The target is nucleoid-associated protein GXZ79_01485, from the Terrabacteria group.

Target sequence: MNPGMLNKLKKMQKEMMEAQEAIEQKEYFGKASGVTIIMQGTRQVIDVKINPEMLEEVEMLQDAILLATNDALKQIEKESEETMKQFSGGLGGFGF

Starting nanobody (VHH), numbered sequentially along the chain: EVQLVESGGGLVQAGGSLRLSCVASGIRVADEALAWYRQPPGNERDWVATIRRDGTNYADSVKGRFTVSRDNAKNTLYLQMNSLEPEDTATYYCWDPLYDIWGQGTLVTVSS

Predicted starting complex, target first:
């Protein structure tokens, strides 16, 4: 591997690490039926907000918590995949 | 009916400061988790900061330069922006995630 290609790979690795760290610092908001789960990109839940109207039906509240939690996780996964996709083309040039 | 109205945007030179306001009605700013987002020209909205009852978190790109605060008497959320850079040029929005209510946005242009 020539020196120019090695430098390109090292720069790409650094950019990937920086992009991942930026995702970990972000807050994501998972929402369903009057429930909001606030999650950081590390997947740590940092707050839960519930519209008091949801307190009338426990089963609906349970479903909303489930859906809102998974919505936040899906947002993190999607952004992580989209961010890493910009690096996959460069790695694909090496046959990976 | 929940409404959020941003103001305070404008043209400022790099290194300058602006304070944005988000006046709320239908909710109490003191009780809500509220967020600032920004949309640079031709780009998607980016998270800037969230204020909650127990703390405030900032995007990595604005830490140390931006501060969120509340004025409960005016039911207003503020974004103090210092040491502005051309990359901060965007339309800034406040957002209530529980009700999924956005303000209309206020444009900030930072010239070099």
């Amino acid at each position: 591997m020539n020196p120019g290609m090695l430098n390109k790979l090292k720069k790409m690795q650094k950019e990937m690490m920086e992009a991942q760290e930026a995702i970990e610092q972000k807050e994501y908001f998972g929402k369903a039926s009057g429930v909001t789960i606030i999650m950081q990109g590390t997947r740590q839940v940092i707050d839960v907000k519930i519209n008091p109207e949801m307190l009338e039906e426990v089963e609906m509240l349970q479903d909303a918590i489930l859906l809102a939690t998974n919505d936040a996780l899906k947002q993190i996964e999607k952004e992580s995949e989209e961010t890493m996709k910009q690096f996959s083309g460069g790695l694909g040039g090496f046959g990976f | 009916e929940v409404q959020l109205v941003e103001s305070g945007g404008g043209l400022v030179q790099a290194g300058g400061s602006l304070r944005l306001s988000c006046v709320a009605s239908g909710i109490r700013v003191a009780d809500e988790a509220l967020a600032w987002y920004r949309q640079p020209p031709g780009n998607e909205r980016d998270w800037v900061a969230t204020i909650r009852r127990d703390g405030t978190n900032y995007a990595d790109s604005v830490k140390g330069r931006f501060t969120v605060s509340r004025d409960n008497a005016k039911n207003t959320l503020y974004l103090q922006m210092n040491s502005l850079e051309p990359e901060d040029t965007a339309t800034y929005y406040c957002w209530d995630p529980l009700y999924d209510i956005w303000g209309q946005g206020t444009l900030v242009t930072v010239s070099s």

Each effect described here reflects how a model rates a predicted interface, so structures and outcomes alike are computed, not measured.

The first mutant has proline in place of Arg52 and valine in place of Tyr58, both in the binder's CDR2. Arg52 forms salt bridges with target Glu27 and Asp47 and lies against Ile46, while Tyr58 has no steady contact. By the model, this mutant is more likely to bind, and it becomes the current lead. Pro52 still rests on target Ile46 and Asp47. Binder Lys63 loses a hydrogen bond to target Gln25, but binder Asp31 and Arg53 gain backbone hydrogen bonds to target Lys49 and Asp47, respectively, and binder Ala33 meets that lysine. A shorter side chain at 52 may let the loops settle closer, although the two replacements are not tested apart.

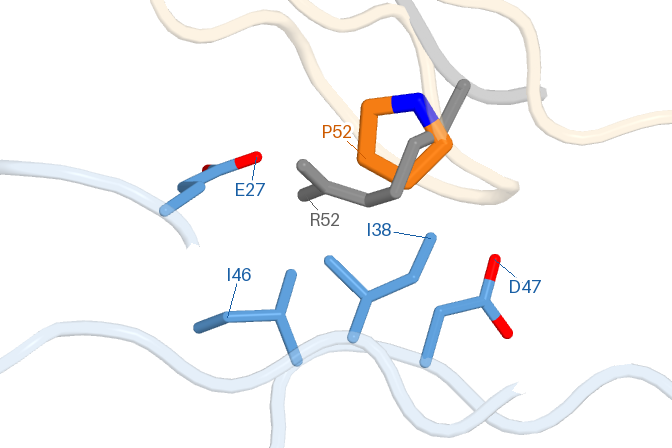
Proline (orange) in place of binder Arg52 (gray), with target Glu27, Ile46 and Asp47 (blue). Each close-up shows one of several predicted models, with close polar atoms joined by dashes; some don't hold up in repeat predictions, and the text doesn't count them.

Next come glutamate in place of Asp31 in CDR1 and, in CDR3, serine in place of Pro97 and arginine in place of Tyr99. Asp31 bonds to target Lys49, and Tyr99 grazes target Asn51 and Pro52. Pro97 sits against target Phe29 and Thr36, with a backbone hydrogen bond to the latter. The model finds binding far less likely and cannot place the nanobody reliably. Losing proline's rigid, nonpolar ring is one plausible cause.

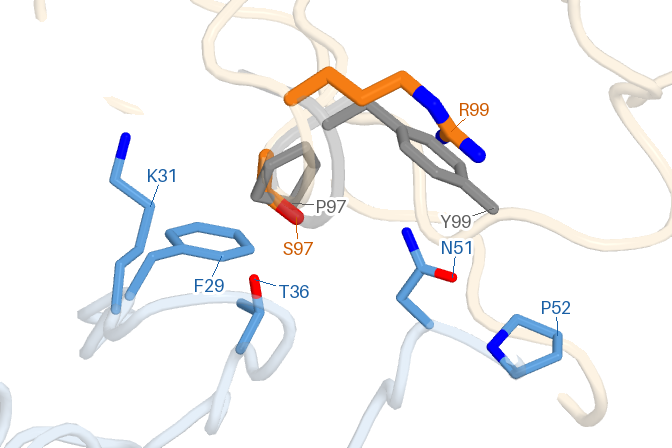
Serine in place of Pro97 and arginine in place of Tyr99, with target Phe29, Thr36 and Asn51.

Another CDR3 mutant has leucine in place of Pro97 and serine in place of Asp100. The proline touches target Phe29 and Thr36, and the aspartate forms a salt bridge with target Lys31. Binding is predicted to be much less likely, and no dependable complex emerges. Leucine is nonpolar too, but it may be too bulky or too flexible here, and the missing charge could also matter.

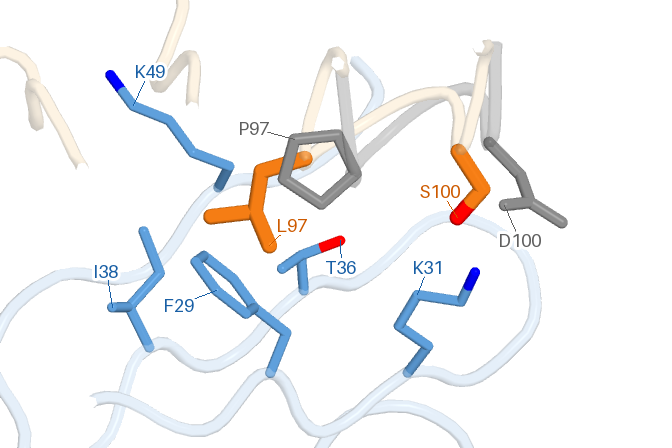
Leucine in place of Pro97 and serine in place of Asp100, overlaid on the current lead's pose beside target Phe29, Lys31 and Thr36.

In CDR2, a mutant carries serine in place of Pro52, glycine in place of Asp54 and glutamine in place of Gly55. Of the old residues, only Pro52 has steady contacts, with target Ile46 and Asp47. The model rates this mutant more likely to bind, making it the current lead. Ser52 hydrogen-bonds to target Asp47, binder Trp47 reaches target Phe29, and binder Val58 gains a backbone bond to target Gln25. In exchange, binder Arg53 loses hydrogen bonds to target Asp47 and Val48, as does binder Leu98 to target Thr36. The loop may be finding a better fit, but no single replacement can be credited.

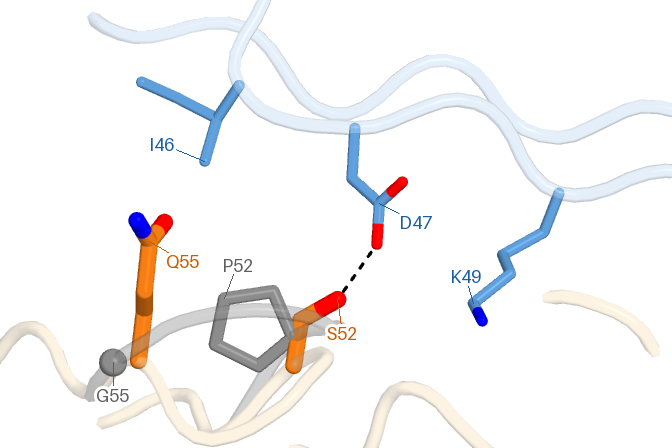
Serine in place of Pro52 and glutamine in place of Gly55, with target Ile46, Asp47 and Lys49.

Now consider lysine in place of Asn57 in CDR2 and glutamine in place of Leu98 in CDR3. Asn57 hydrogen-bonds to target Glu27, and Leu98 nestles among target Val35, Lys49 and Ile50. This mutant is far less likely to bind, by the model, which gives it no trustworthy orientation. Lysine might complement the glutamate's charge yet be too long, while glutamine brings a polar amide into a largely nonpolar contact.

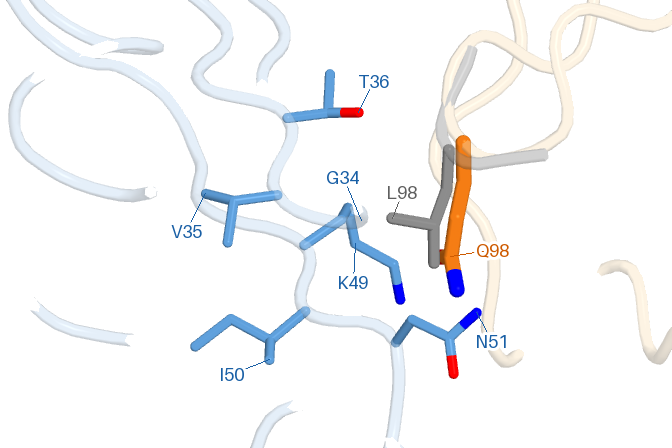
Glutamine in place of Leu98, with target Val35, Lys49 and Ile50.

The next mutant has valine in place of Thr50 and alanine in place of Asn57. Both old CDR2 residues hydrogen-bond to target Glu27, and Thr50 also touches Phe29. The predicted likelihood of binding falls. Val50 still touches target Phe29 and Ala57 target Glu27, but both hydrogen bonds vanish, as does the bond from binder Val58 to target Gln25. New contacts from binder Ala35 to target Phe29 and binder Leu98 to target Thr36 do not compensate. The glutamate probably needs polar partners when the binder covers it.

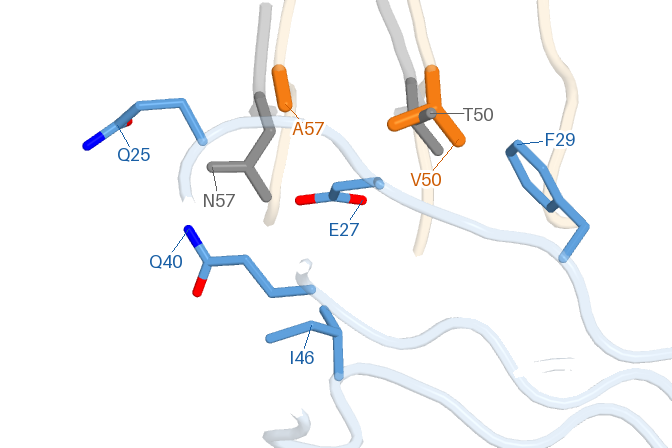
Valine in place of Thr50 and alanine in place of Asn57, with target Gln25, Glu27 and Phe29.

All three binder loops change with serine in place of Asp31, tyrosine in place of Val58 and glycine in place of Pro97. The old residues make backbone hydrogen bonds to target Lys49, Gln25 and Thr36, respectively. The model judges binding much less likely and leaves the arrangement uncertain. Side chains influence backbone shape, and glycine may loosen a segment that proline holds against target Phe29.

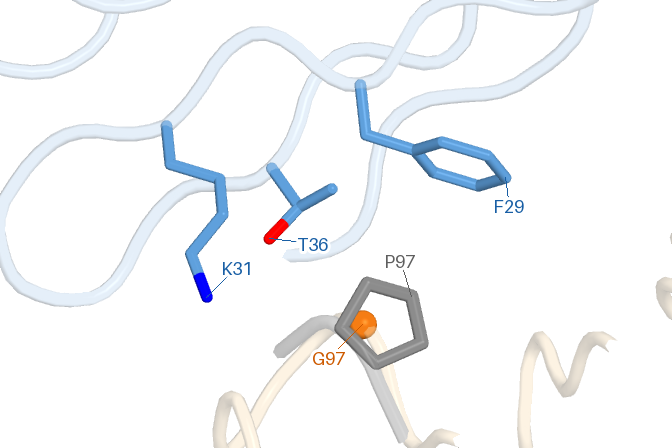
Glycine in place of Pro97, overlaid on the current lead's pose beside target Phe29, Lys31 and Thr36.

Another mutant combines glycine in place of Ala33 in CDR1, threonine in place of Asn57 and methionine in place of Leu98. Ala33 leans on target Lys49, Asn57 bonds to target Glu27, and Leu98 touches target Val35, Lys49 and Ile50. Modelled binding becomes far less likely, with no reliable contacts to inspect. These replacements are chemically mild, which suggests that shape matters at one or more of the sites.

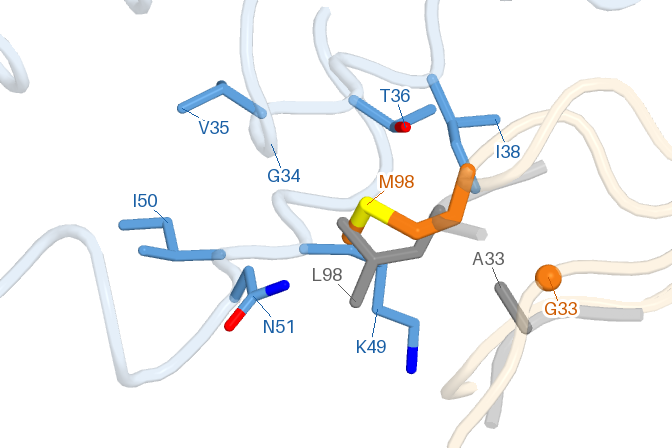
Methionine in place of Leu98 and glycine in place of Ala33, with target Val35, Lys49 and Ile50.

CDR3 next receives isoleucine in place of Leu98 and lysine in place of Asp100. The leucine occupies the patch around target Val35, and the aspartate pairs with target Lys31. By the model, the result is much less likely to bind, and its position is unresolved. The new lysine may repel the target's, and isoleucine's branch near the backbone may fit poorly.

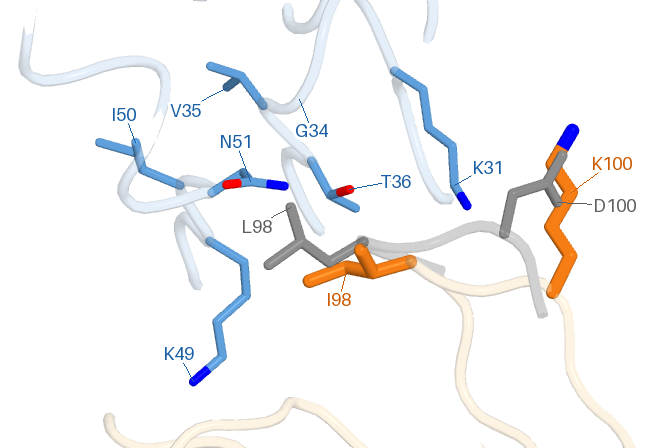
Isoleucine in place of Leu98 and lysine in place of Asp100, with target Lys31, Val35 and Ile50.

The following mutant has glutamate in place of Asp31, tryptophan in place of Ala33 and tyrosine in place of Thr50. The first two old residues contact target Lys49, and Thr50 contacts target Glu27 and Phe29. The computed chance of binding drops sharply, and no convincing complex forms. Two aromatic rings at sites that held small residues could crowd the interface.

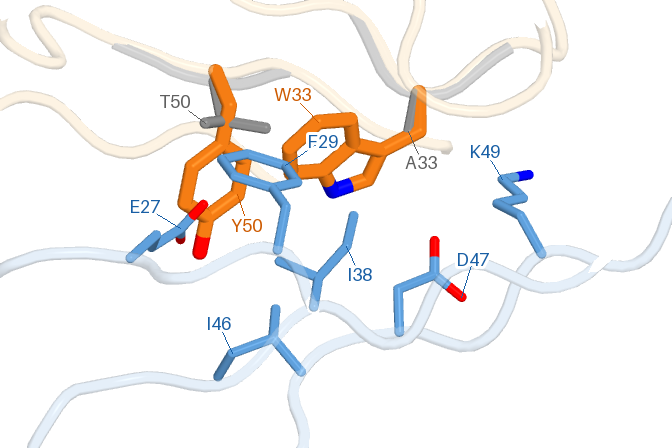
Tryptophan in place of Ala33 and tyrosine in place of Thr50, overlaid on the current lead's pose beside target Glu27, Phe29 and Lys49.

Take next aspartate in place of Arg28 in CDR1, tyrosine in place of Val58 and alanine in place of Leu98. Arg28 has no lasting contact, Val58 bonds to target Gln25, and Leu98 lies against target Val35, Lys49 and Ile50. The model considers this mutant far less likely to bind and cannot orient it with confidence. Alanine probably leaves leucine's space unfilled, though the other replacements may contribute.

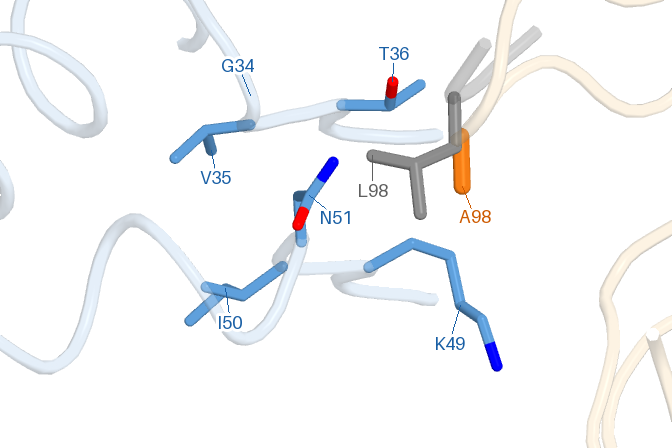
Alanine in place of Leu98, with target Val35, Lys49 and Ile50.

A further mutant carries threonine in place of Asp31, proline in place of Thr56 in CDR2 and tryptophan in place of Tyr99. Asp31 bonds through its backbone to target Lys49, Thr56 has no steady partner, and Tyr99 only brushes target Asn51. Binding is more likely, by the model, and this becomes the current lead. Thr31 keeps the backbone bond, Trp99 rests against target Asn51, and Pro56 makes no steady contact. Binder Arg53 regains its backbone bond to target Asp47, binder Asn57 bonds to the backbone of target Gln25, and framework Asp60 meets target Ala22. Binder Asp100 loses its salt bridge. The larger ring may add packing while proline steadies CDR2, but the effects cannot be separated.

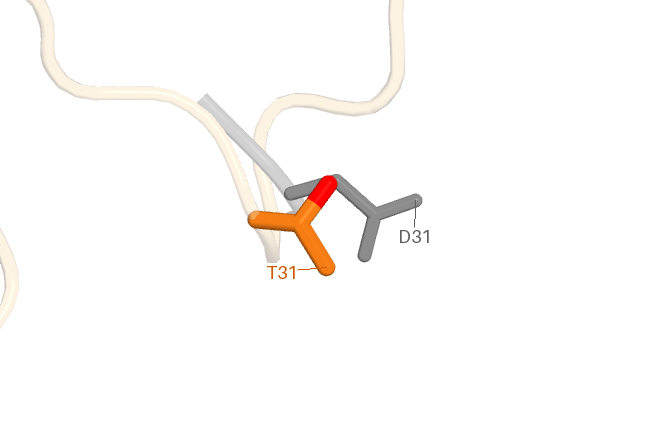
Threonine in place of Asp31, with no target residue near enough to be drawn.

The next replacements are isoleucine in place of Asn57, valine in place of Ala59 in CDR2 and serine in place of Asp100. Asn57 hydrogen-bonds to target Gln25 and Glu27, Ala59 skims that glutamine, and Asp100 touches target Lys31. The mutant is predicted to be far less likely to bind. Ser100 hydrogen-bonds to target Lys31, but Ile57 merely rests on target Glu27, and Val59 has no steady contact. Binder Val58 loses its bond to target Gln25, and binder Asp60 leaves target Ala22. Loss of the polar network around position 57 seems the likeliest cause.

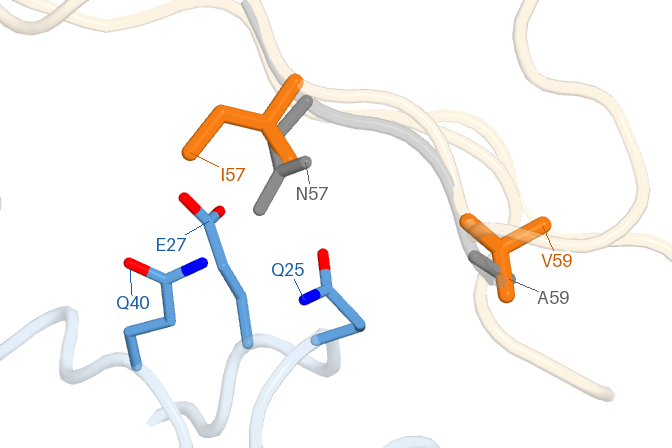
Isoleucine in place of Asn57 and valine in place of Ala59, with target Gln25, Glu27 and Gln40.

Another mutant has glycine in place of both Glu32 and Ala33 in CDR1, with leucine in place of Val58. Glu32 grazes target Lys49, Ala33 rests on it, and Val58 bonds to target Gln25. The model makes binding much less likely. Both glycines form backbone bonds to target Lys49, and binder Asp96 and Asp100 gain salt bridges to target Lys49 and Lys31. However, the backbone bonds from binder positions 31 and 58 disappear, and binder Trp47 and Thr50 come away from target Phe29. The new polar contacts apparently cannot offset these losses.

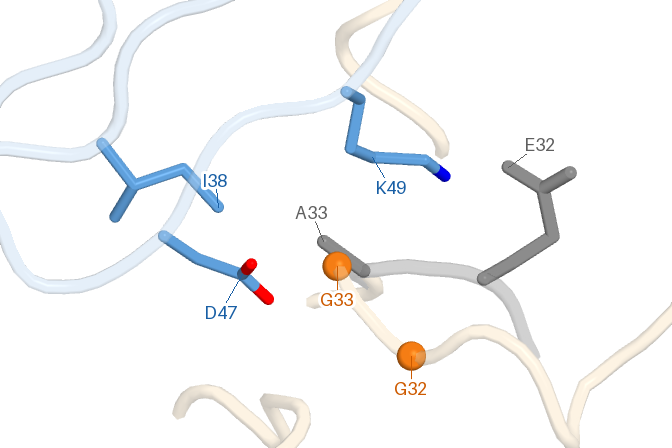
Glycine in place of both Ala33 and Glu32, with target Ile38, Asp47 and Lys49.

Now the binder takes aspartate in place of Glu32, alanine in place of Ser52 and leucine in place of Arg53. Glu32 lightly touches target Lys49. Ser52 and Arg53 lie against target Asp47, where the arginine makes a salt bridge and a backbone bond, though it is also near the like charge of target Lys49. Binding is far less likely in the model, which settles on no clear placement. Losing the salt bridge may cost more than relieving the repulsion gains.

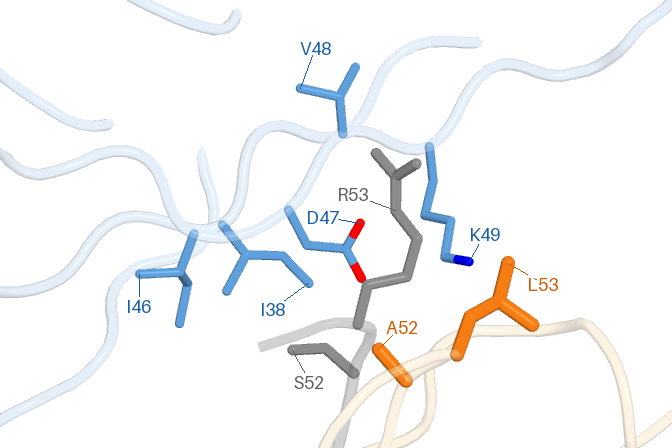
Leucine in place of Arg53 and alanine in place of Ser52, with target Ile46, Asp47 and Lys49.

A different mutant brings arginine in place of Thr50, aspartate in place of Gly54 and phenylalanine in place of Trp99. Thr50 contacts target Glu27 and Phe29, Gly54 just reaches target Ile46, and Trp99 lies on target Asn51. The modelled likelihood of binding falls steeply, leaving no dependable structure. Arginine could in principle pair with the glutamate, but it may be too large for threonine's space, and the other replacements may share the blame.

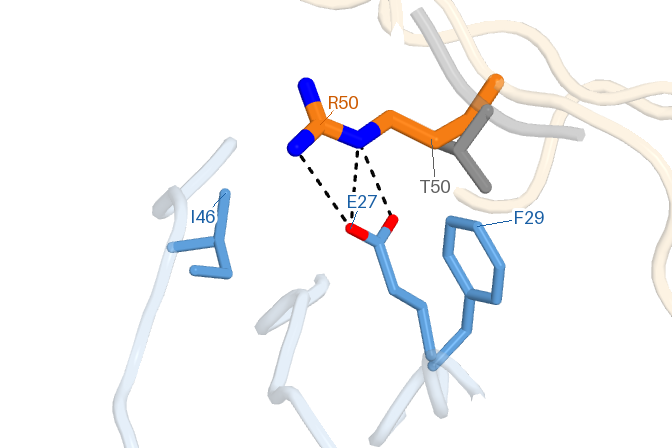
Arginine in place of Thr50, with target Glu27, Phe29 and Ile46.

The best design overall is the twelfth mutant: EVQLVESGGGLVQAGGSLRLSCVASGIRVATEALAWYRQPPGNERDWVATISRGQPNVADSVKGRFTVSRDNAKNTLYLQMNSLEPEDTATYYCWDPLWDIWGQGTLVTVSS

It differs from the starting nanobody by Thr31, Ser52, Gly54, Gln55, Pro56, Val58 and Trp99. By the model it is far more likely to bind than the start, although its interface is predicted with only moderate confidence.

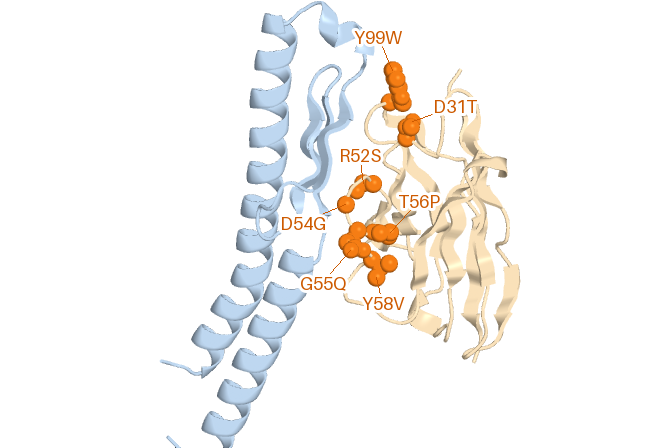
The whole final complex, with the target pale blue, the binder pale orange and the side chains that differ from the start as orange spheres.

The predictions favor a binder that covers the target's strands with a nonpolar center and well-placed polar groups around it. Binder Tyr37, Trp47, Thr50, Trp95 and Pro97 gather around target Phe29, while binder Leu98 fits against target Val35, Lys49 and Ile50. Proline at 97 and leucine at 98 appear worth keeping: every mutant that alters either is predicted to fare far worse, though each carries other replacements too.

On the polar side, the model prefers compact hydrogen-bonding residues, threonine at 50 and asparagine at 57, facing target Glu27, with the asparagine and the backbone of binder Val58 also holding target Gln25. Its preferred design sets a small Ser52 and a positive Arg53 beside target Asp47, Ala33 and the backbone of residue 31 against target Lys49, and Trp99 on target Asn51.

The predictions argue against bulky residues at binder positions 33 and 50, nonpolar ones at 57, glycine at 33 or 97, and a positive charge at 100, with the caution that all of these are tested only in combination. Extra salt bridges do not by themselves make predicted binding more likely. The favored designs preserve both the packing around target Phe29 and the hydrogen bonds to target Glu27.